Engineer: The starting design is a 90-residue minibinder with this sequence: QLTEPERIVERSREGVRVILFLSEAMLRFGPPMYDVAEEVAEMLLRQQRRLERRARRLGSREAERALRAGTRAAERALREARRRLRRARR

Its target comes from a tetratricopeptide (TPR) repeat protein of Pedobacter cryoconitis: MLLFILCRPGLAQYVIKEADARYELLDYRKAIDLYEQAYKKKASLHAVERLAECNTRIEDYKQAESWYAIAVIMPDAAISDHLNYAKALQNNAKYSEAKAEYLKYAYSQEV

Here is the predicted structure of the unmutated complex.
Amino acid sequence: MLLFILCRPGLAQYVIKEADARYELLDYRKAIDLYEQAYKKKASLHAVERLAECNTRIEDYKQAESWYAIAVIMPDAAISDHLNYAKALQNNAKYSEAKAEYLKYAYSQEV
Amino acid sequence: QLTEPERIVERSREGVRVILFLSEAMLRFGPPMYDVAEEVAEMLLRQQRRLERRARRLGSREAERALRAGTRAAERALREARRRLRRARR
Repeated sequence: MLLFILCRPGLAQYVIKEADARYELLDYRKAIDLYEQAYKKKASLHAVERLAECNTRIEDYKQAESWYAIAVIMPDAAISDHLNYAKALQNNAKYSEAKAEYLKYAYSQEV
Repeated sequence: QLTEPERIVERSREGVRVILFLSEAMLRFGPPMYDVAEEVAEMLLRQQRRLERRARRLGSREAERALRAGTRAAERALREARRRLRRARR
């Protein structure tokens, strides 16, 4: 409860910095809360990727999948987001969908 | 700044890591993952062999050795995963 009060409106970049600090301390649940607040103020790929990563770390594979699904459609998505999305889909037993994302990664590696 | 042979080696290392991961995924997740992992790993392995040929054309013996070592490691991991799966079926 009180941790949610520490985030101030209009301070999105400070919220990201606090979230990153919590992430580095392996406090993933608090990092998730802060990254979600930052995302609500301004969507960014960094927040989305970190939310997906944190949810993976706490083994919330449904949430991890949902955040990677957002990451891969963002204009600045990295090819590694497709690989990580595939892994999240795999963890949720969505093997056909995981295959498609693995193949996107593999095709990006063609010479 | 990396030279072209160095870039090829780095790309190869990334591809090999993914092949090794998929080989383990076959064992961890079982039958539904077999076709997925096998198809993607074989595709990446074909790419690995193309990078090996490219390194040969560039004349870089160091890059060629590194790529060949990566190809062998990837092939070993896939063979070992397939062998373990055959034993588990018996």

How does the binder sit?

Analyst: Every structure and outcome here is computed, and no binding has been measured. Two binder helices lie against a mostly helical site. On the first, Glu14, Val18, Phe21, Leu22 and Phe29 cover the target's Leu83, Lys87, Gln90, Tyr102 and Tyr105. The second, from Pro32 to Arg54, follows the target from Tyr95 to Val111.

Engineer: Could swapping a binder residue, Phe21Tyr, boost affinity for the target?

Analyst: Yes, it is predicted to boost binding. The ring still rests against target Lys87, and its new hydroxyl hydrogen-bonds to target Gln90. Binder Val36 also reaches target Tyr102, so either contact may contribute. This mutant becomes the incumbent, the design on which further swaps are made.

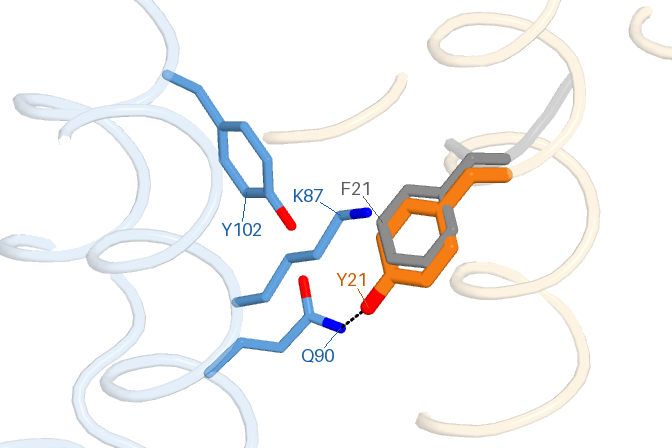
Phe21Tyr, with the old side chain gray, the new one orange, and target Lys87, Gln90 and Tyr102 blue. Each close-up shows one of several predicted models, with close polar atoms joined by dashes; the text follows the consensus of the predictions, so the two can differ.

Engineer: Does Leu44Phe compromise recognition of the target?

Analyst: Yes, predicted recognition suffers badly. Leu44, on the binder's second helix, lies against target Tyr105 and Ala106. The mutant cannot be placed reliably, so it is only an inference that the ring is too bulky.

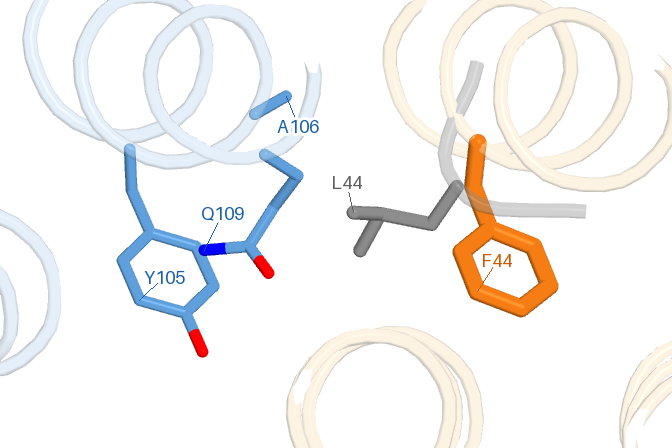
Leu44Phe beside target Tyr105, Ala106 and Gln109.

Engineer: Does Glu39Ile confer improved recognition?

Analyst: No, modelled recognition worsens. This second-helix glutamate forms a salt bridge with target Lys99, whereas isoleucine only grazes that lysine and target Leu103. It seems to give up a charge pair for almost no packing.

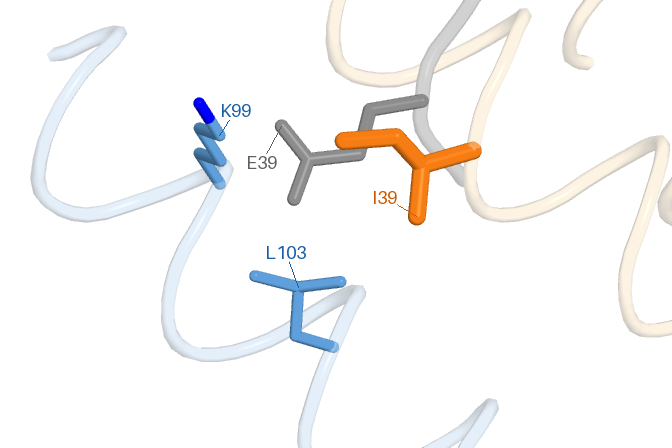
Glu39Ile with target Lys99 and Leu103.

Engineer: Is binding lost with Arg11Met?

Analyst: No, it's predicted to be preserved. In the incumbent, first-helix Arg11 leans on target Gln109 and hydrogen-bonds to its backbone. Methionine hardly reaches it, which suggests the bond is dispensable. With nothing gained, arginine stays.

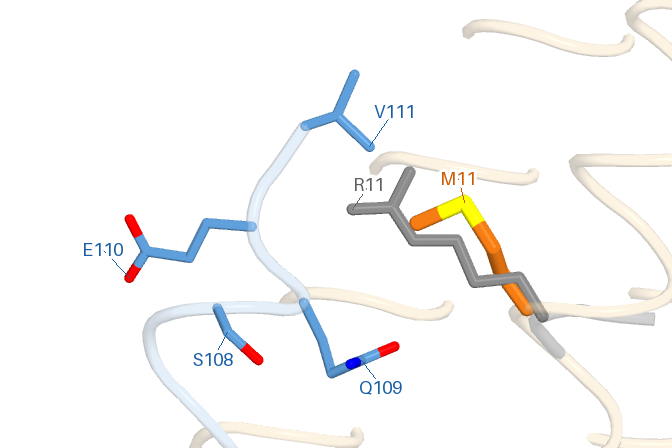
Arg11Met near target Ser108, Gln109, Glu110 and Val111.

Engineer: If Asp35Glu were adopted, would it be worth keeping?

Analyst: Not especially; computed binding barely changes. Asp35, early in the binder's second helix, has its own salt bridge to target Lys99, and the longer glutamate merely brushes that lysine. Binder Glu39 may be partner enough for it.

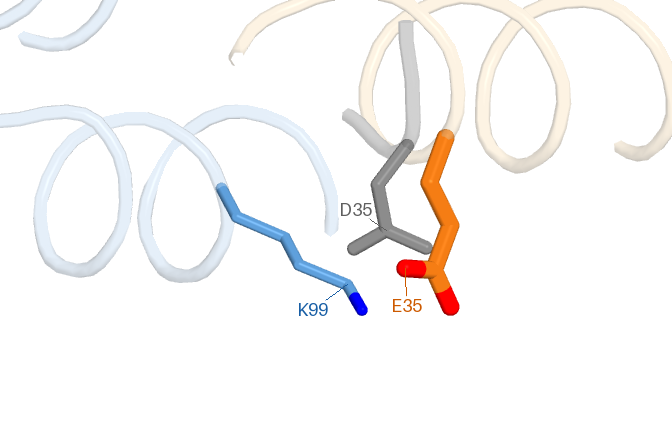
Asp35Glu and target Lys99.

Engineer: Could Leu22Phe strengthen binding?

Analyst: No, a large drop is predicted. Binder Leu22 sits against target Tyr102, and phenylalanine keeps that contact while adding target Leu83. Elsewhere, though, binder Glu14 leaves target Tyr105, binder Tyr21 loses its hydrogen bond to target Gln90, and binder Glu39 loses its salt bridge. The larger ring probably shifts the whole interface, so a local gain can be costly.

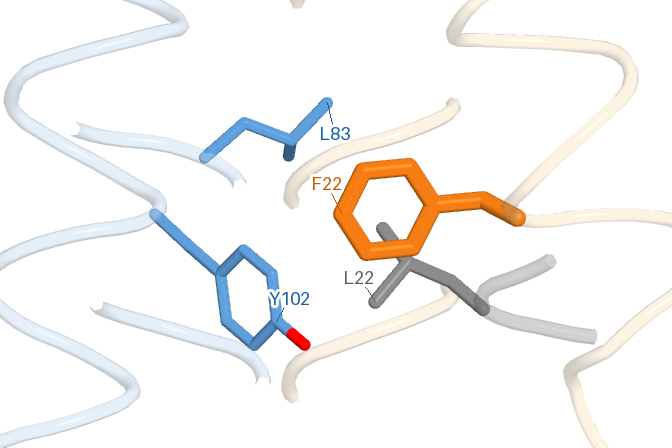
Leu22Phe with target Leu83 and Tyr102.

Engineer: Does Glu39Leu compromise recognition?

Analyst: Yes, severely, in the prediction. The salt bridge and packing with target Lys99 disappear, leaving a faint touch on target Leu103. As with isoleucine, a hydrocarbon side chain apparently cannot stand in for the acid.

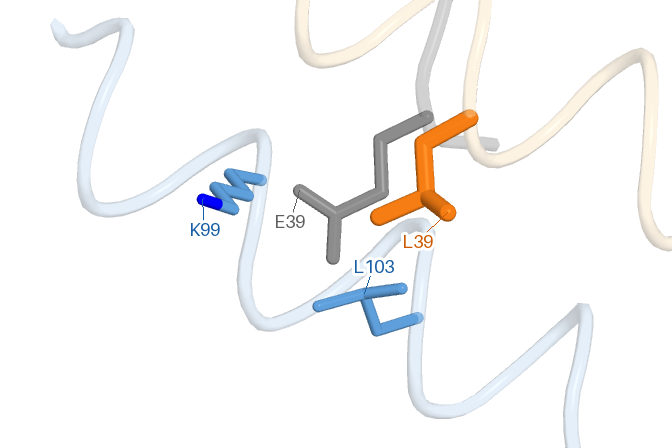
Glu39Leu beside target Lys99 and Leu103.

Engineer: Does Tyr21His improve recognition?

Analyst: No; predicted recognition is essentially unaffected. Histidine stays against target Lys87 and trades the bond to target Gln90 for packing and a hydrogen bond with target Tyr102, while binder Arg11 stops packing against target Gln109. The changes seem to balance, and the incumbent keeps tyrosine.

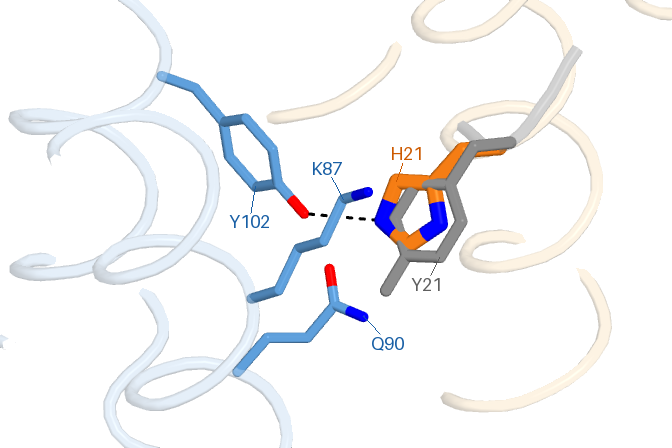
Tyr21His among target Lys87, Gln90 and Tyr102.

Engineer: Is binding lost with Phe29Arg?

Analyst: Yes, modelled binding declines steeply. Phe29, late in the binder's first helix, rests on target Gln90. With arginine no dependable arrangement emerges, so there are no contacts to explain the loss.

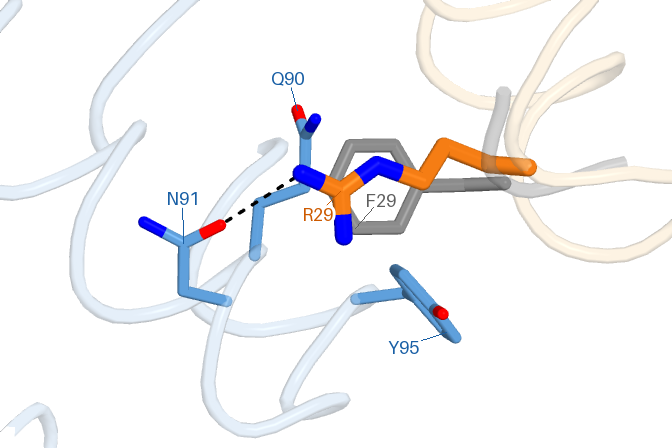
Phe29Arg with target Gln90, Asn91 and Tyr95.

Engineer: Would Phe29Lys be worth keeping for binding?

Analyst: No, predicted binding falls sharply with it. Lysine only skims target Gln90, Asn91 and Tyr95, and the ring's packing is gone. Together with arginine, it suggests that a long, positive side chain suits this spot poorly.

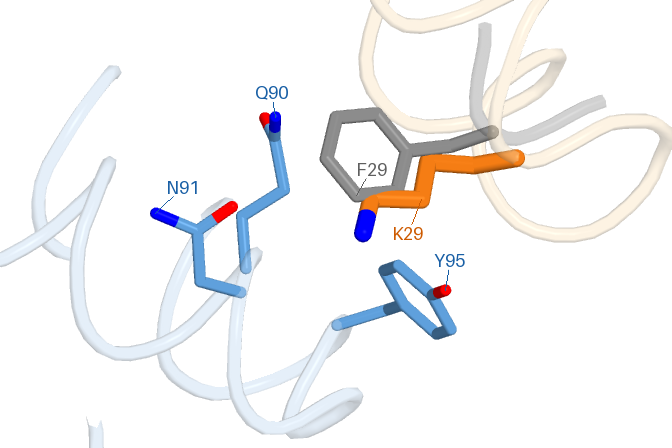
Phe29Lys near target Gln90, Asn91 and Tyr95.

Engineer: Could Arg11Ile + Asp35Tyr boost affinity?

Analyst: No, binding is expected to be much weaker. The old side chains supply the hydrogen bond to target Gln109's backbone and a salt bridge to target Lys99, and the mutant has no trustworthy placement. Each position tolerates a milder change, but neither of these swaps can be blamed alone.

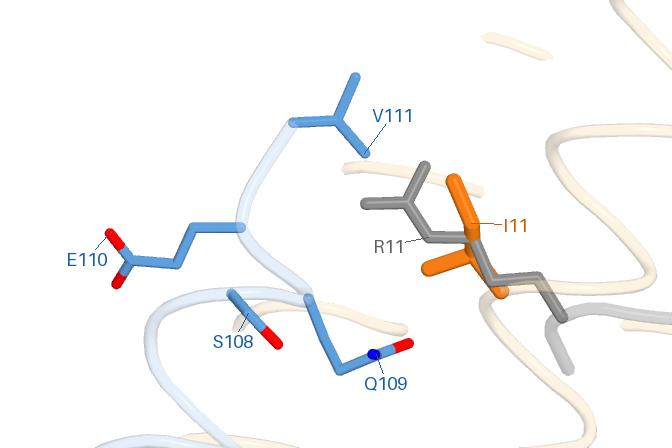
Arg11Ile beside target Ser108, Gln109, Glu110 and Val111.

Engineer: Does Val36Asn compromise recognition?

Analyst: Yes, computed recognition is far poorer. Val36, on the binder's second helix, nestles among target Tyr95, Lys99 and Tyr102. Asparagine keeps the lysine contact and hydrogen-bonds to Tyr95's backbone, but no longer packs against either tyrosine. Binder Phe29 now meets target Tyr95, yet the new contacts apparently cannot repay the lost nonpolar fit.

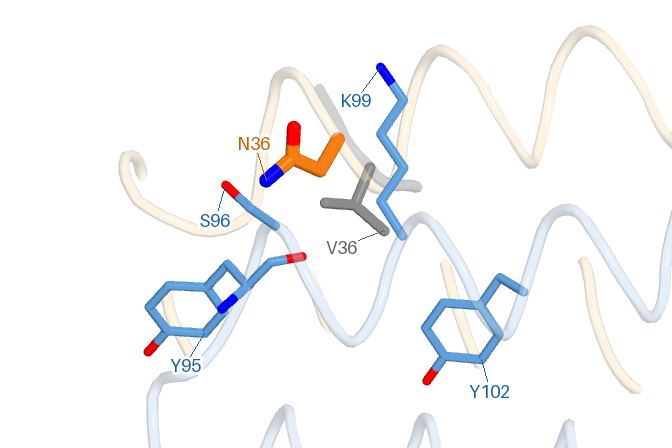
Val36Asn among target Tyr95, Ser96, Lys99 and Tyr102.

Engineer: Does Phe29Glu confer better recognition?

Analyst: Yes, predicted recognition improves. Glutamate still lies against target Gln90 and adds hydrogen bonds to it and to target Tyr95, while binder Tyr21 gains packing on that glutamine. A carboxylate can accept bonds from both an amide and a hydroxyl, which may explain why it succeeds where arginine and lysine fail. This mutant is the new incumbent.

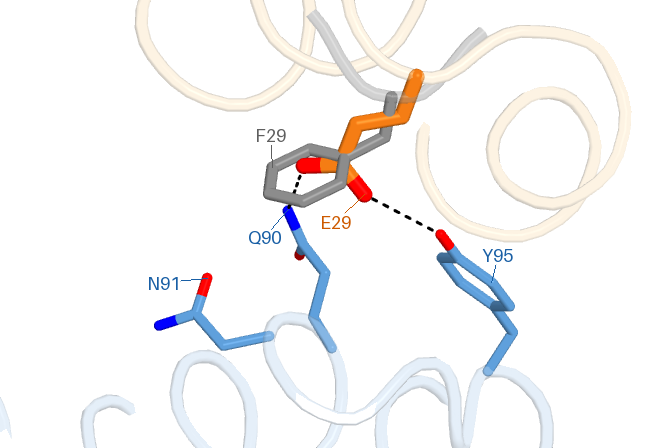
Phe29Glu with target Gln90, Asn91 and Tyr95.

Engineer: Is binding lost with Leu22Tyr + Met33Ala?

Analyst: Yes, it is predicted to decline greatly. Binder Leu22 contacts target Tyr102, and Met33, on the second helix, covers target Gln90 and Tyr95. The mutant's position is uncertain. Crowding at 22 would echo the phenylalanine result, and alanine could leave a hollow, but the effects cannot be separated.

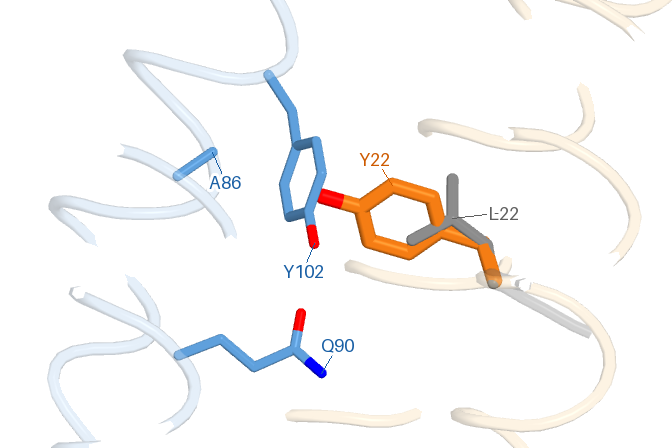
Leu22Tyr, laid onto the earlier design's pose, with target Ala86, Gln90 and Tyr102.

Engineer: If Met43Val + Gln47Val were adopted, would they be worth keeping?

Analyst: Yes, modelled binding improves with them. On the binder's second helix, Val43 holds target Ala106 and Tyr107 but gives up methionine's contact with Leu103. Val47 meets target Gln109 and Glu110, as glutamine does. Binder Arg46 gains a salt bridge to that glutamate, and binder Arg50 a hydrogen bond to its backbone. Shorter side chains may let the helix settle closer, though neither swap can take the credit alone. Both join the incumbent.

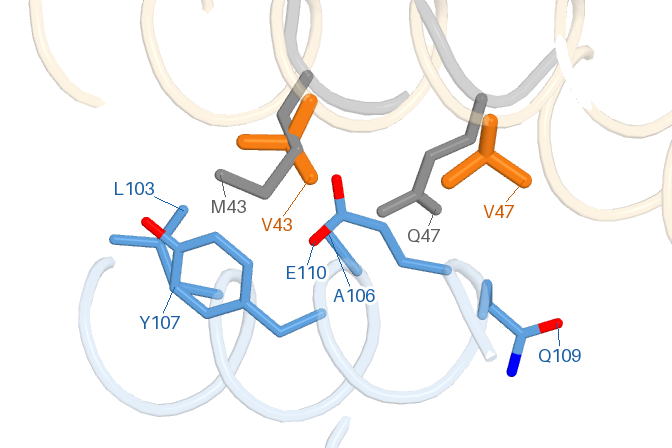
Met43Val + Gln47Val along target Leu103, Ala106, Tyr107, Gln109 and Glu110.

Engineer: Could the reversal Tyr21Phe boost binding?

Analyst: No, it is expected to stay level. Phenylalanine loses the hydrogen bond to target Gln90 but keeps packing against it and target Lys87. The hydroxyl may matter less now that binder Glu29 also bonds to that glutamine. Tyrosine stays.

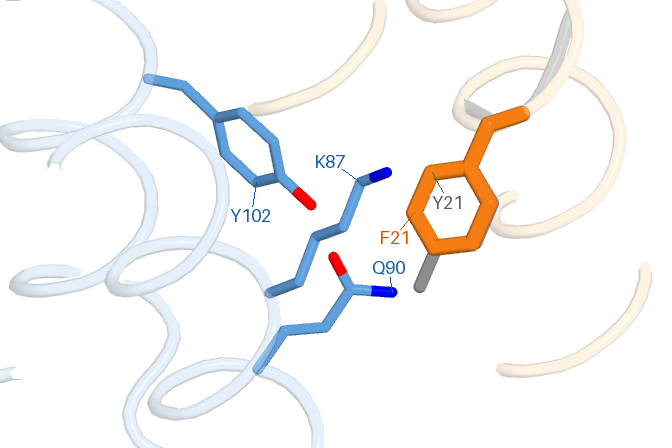
Tyr21Phe beside target Lys87, Gln90 and Tyr102.

Engineer: Does Leu44Phe compromise recognition in this incumbent?

Analyst: Yes, predicted recognition is worse, though the drop is smaller than before. The ring contacts target Tyr105 and Ala106 just as leucine does, so the contacts don't explain the loss. A poorer fit of shape is plausible, and leucine stays.

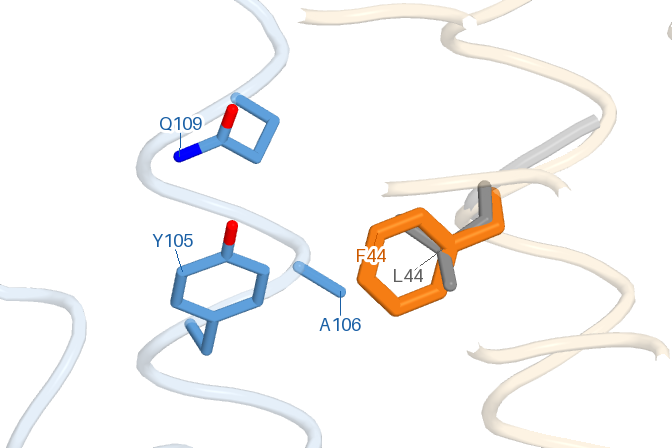
Leu44Phe with target Tyr105, Ala106 and Gln109.

Engineer: Which design comes out best overall?

Analyst: The one carrying Phe21Tyr + Phe29Glu + Met43Val + Gln47Val. It is predicted to bind far better than the start, with a confidently modelled interface. Its sequence is: QLTEPERIVERSREGVRVILYLSEAMLREGPPMYDVAEEVAEVLLRVQRRLERRARRLGSREAERALRAGTRAAERALREARRRLRRARR

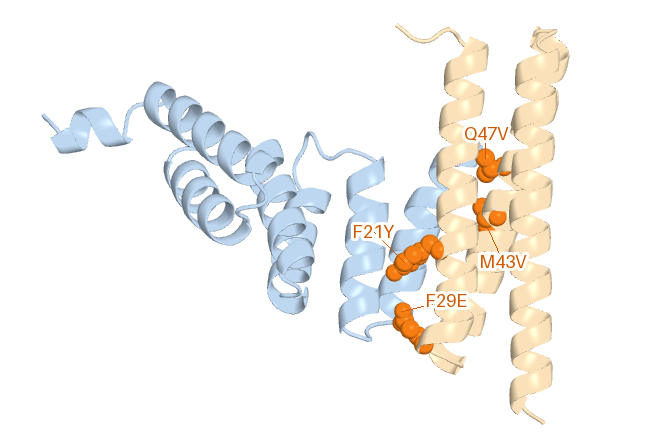
The whole final complex, with the target pale blue, the binder pale orange, and side chains that differ from the start as orange spheres.

Engineer: What does this target want from a binder?

Analyst: The predictions favor compact nonpolar side chains in the middle of the interface: binder Leu22 and Val36 around target Tyr102, and binder Leu44 against target Tyr105 and Ala106. Valines at binder positions 43 and 47 are favored as a pair, with Arg46 and Arg50 reaching target Glu110.

Around that core, they favor matched polar partners: binder Glu29 for target Gln90 and Tyr95, and binder Glu39 for target Lys99. Binder position 21 suits a ring against target Lys87, with a hydrogen-bonding group whose value depends on its surroundings. Binder positions 11 and 35 each tolerate a mild swap.

They disfavor aromatic bulk at binder positions 22 and 44, positive charge at 29, polar asparagine at 36, and hydrophobic replacements for the acid at 39.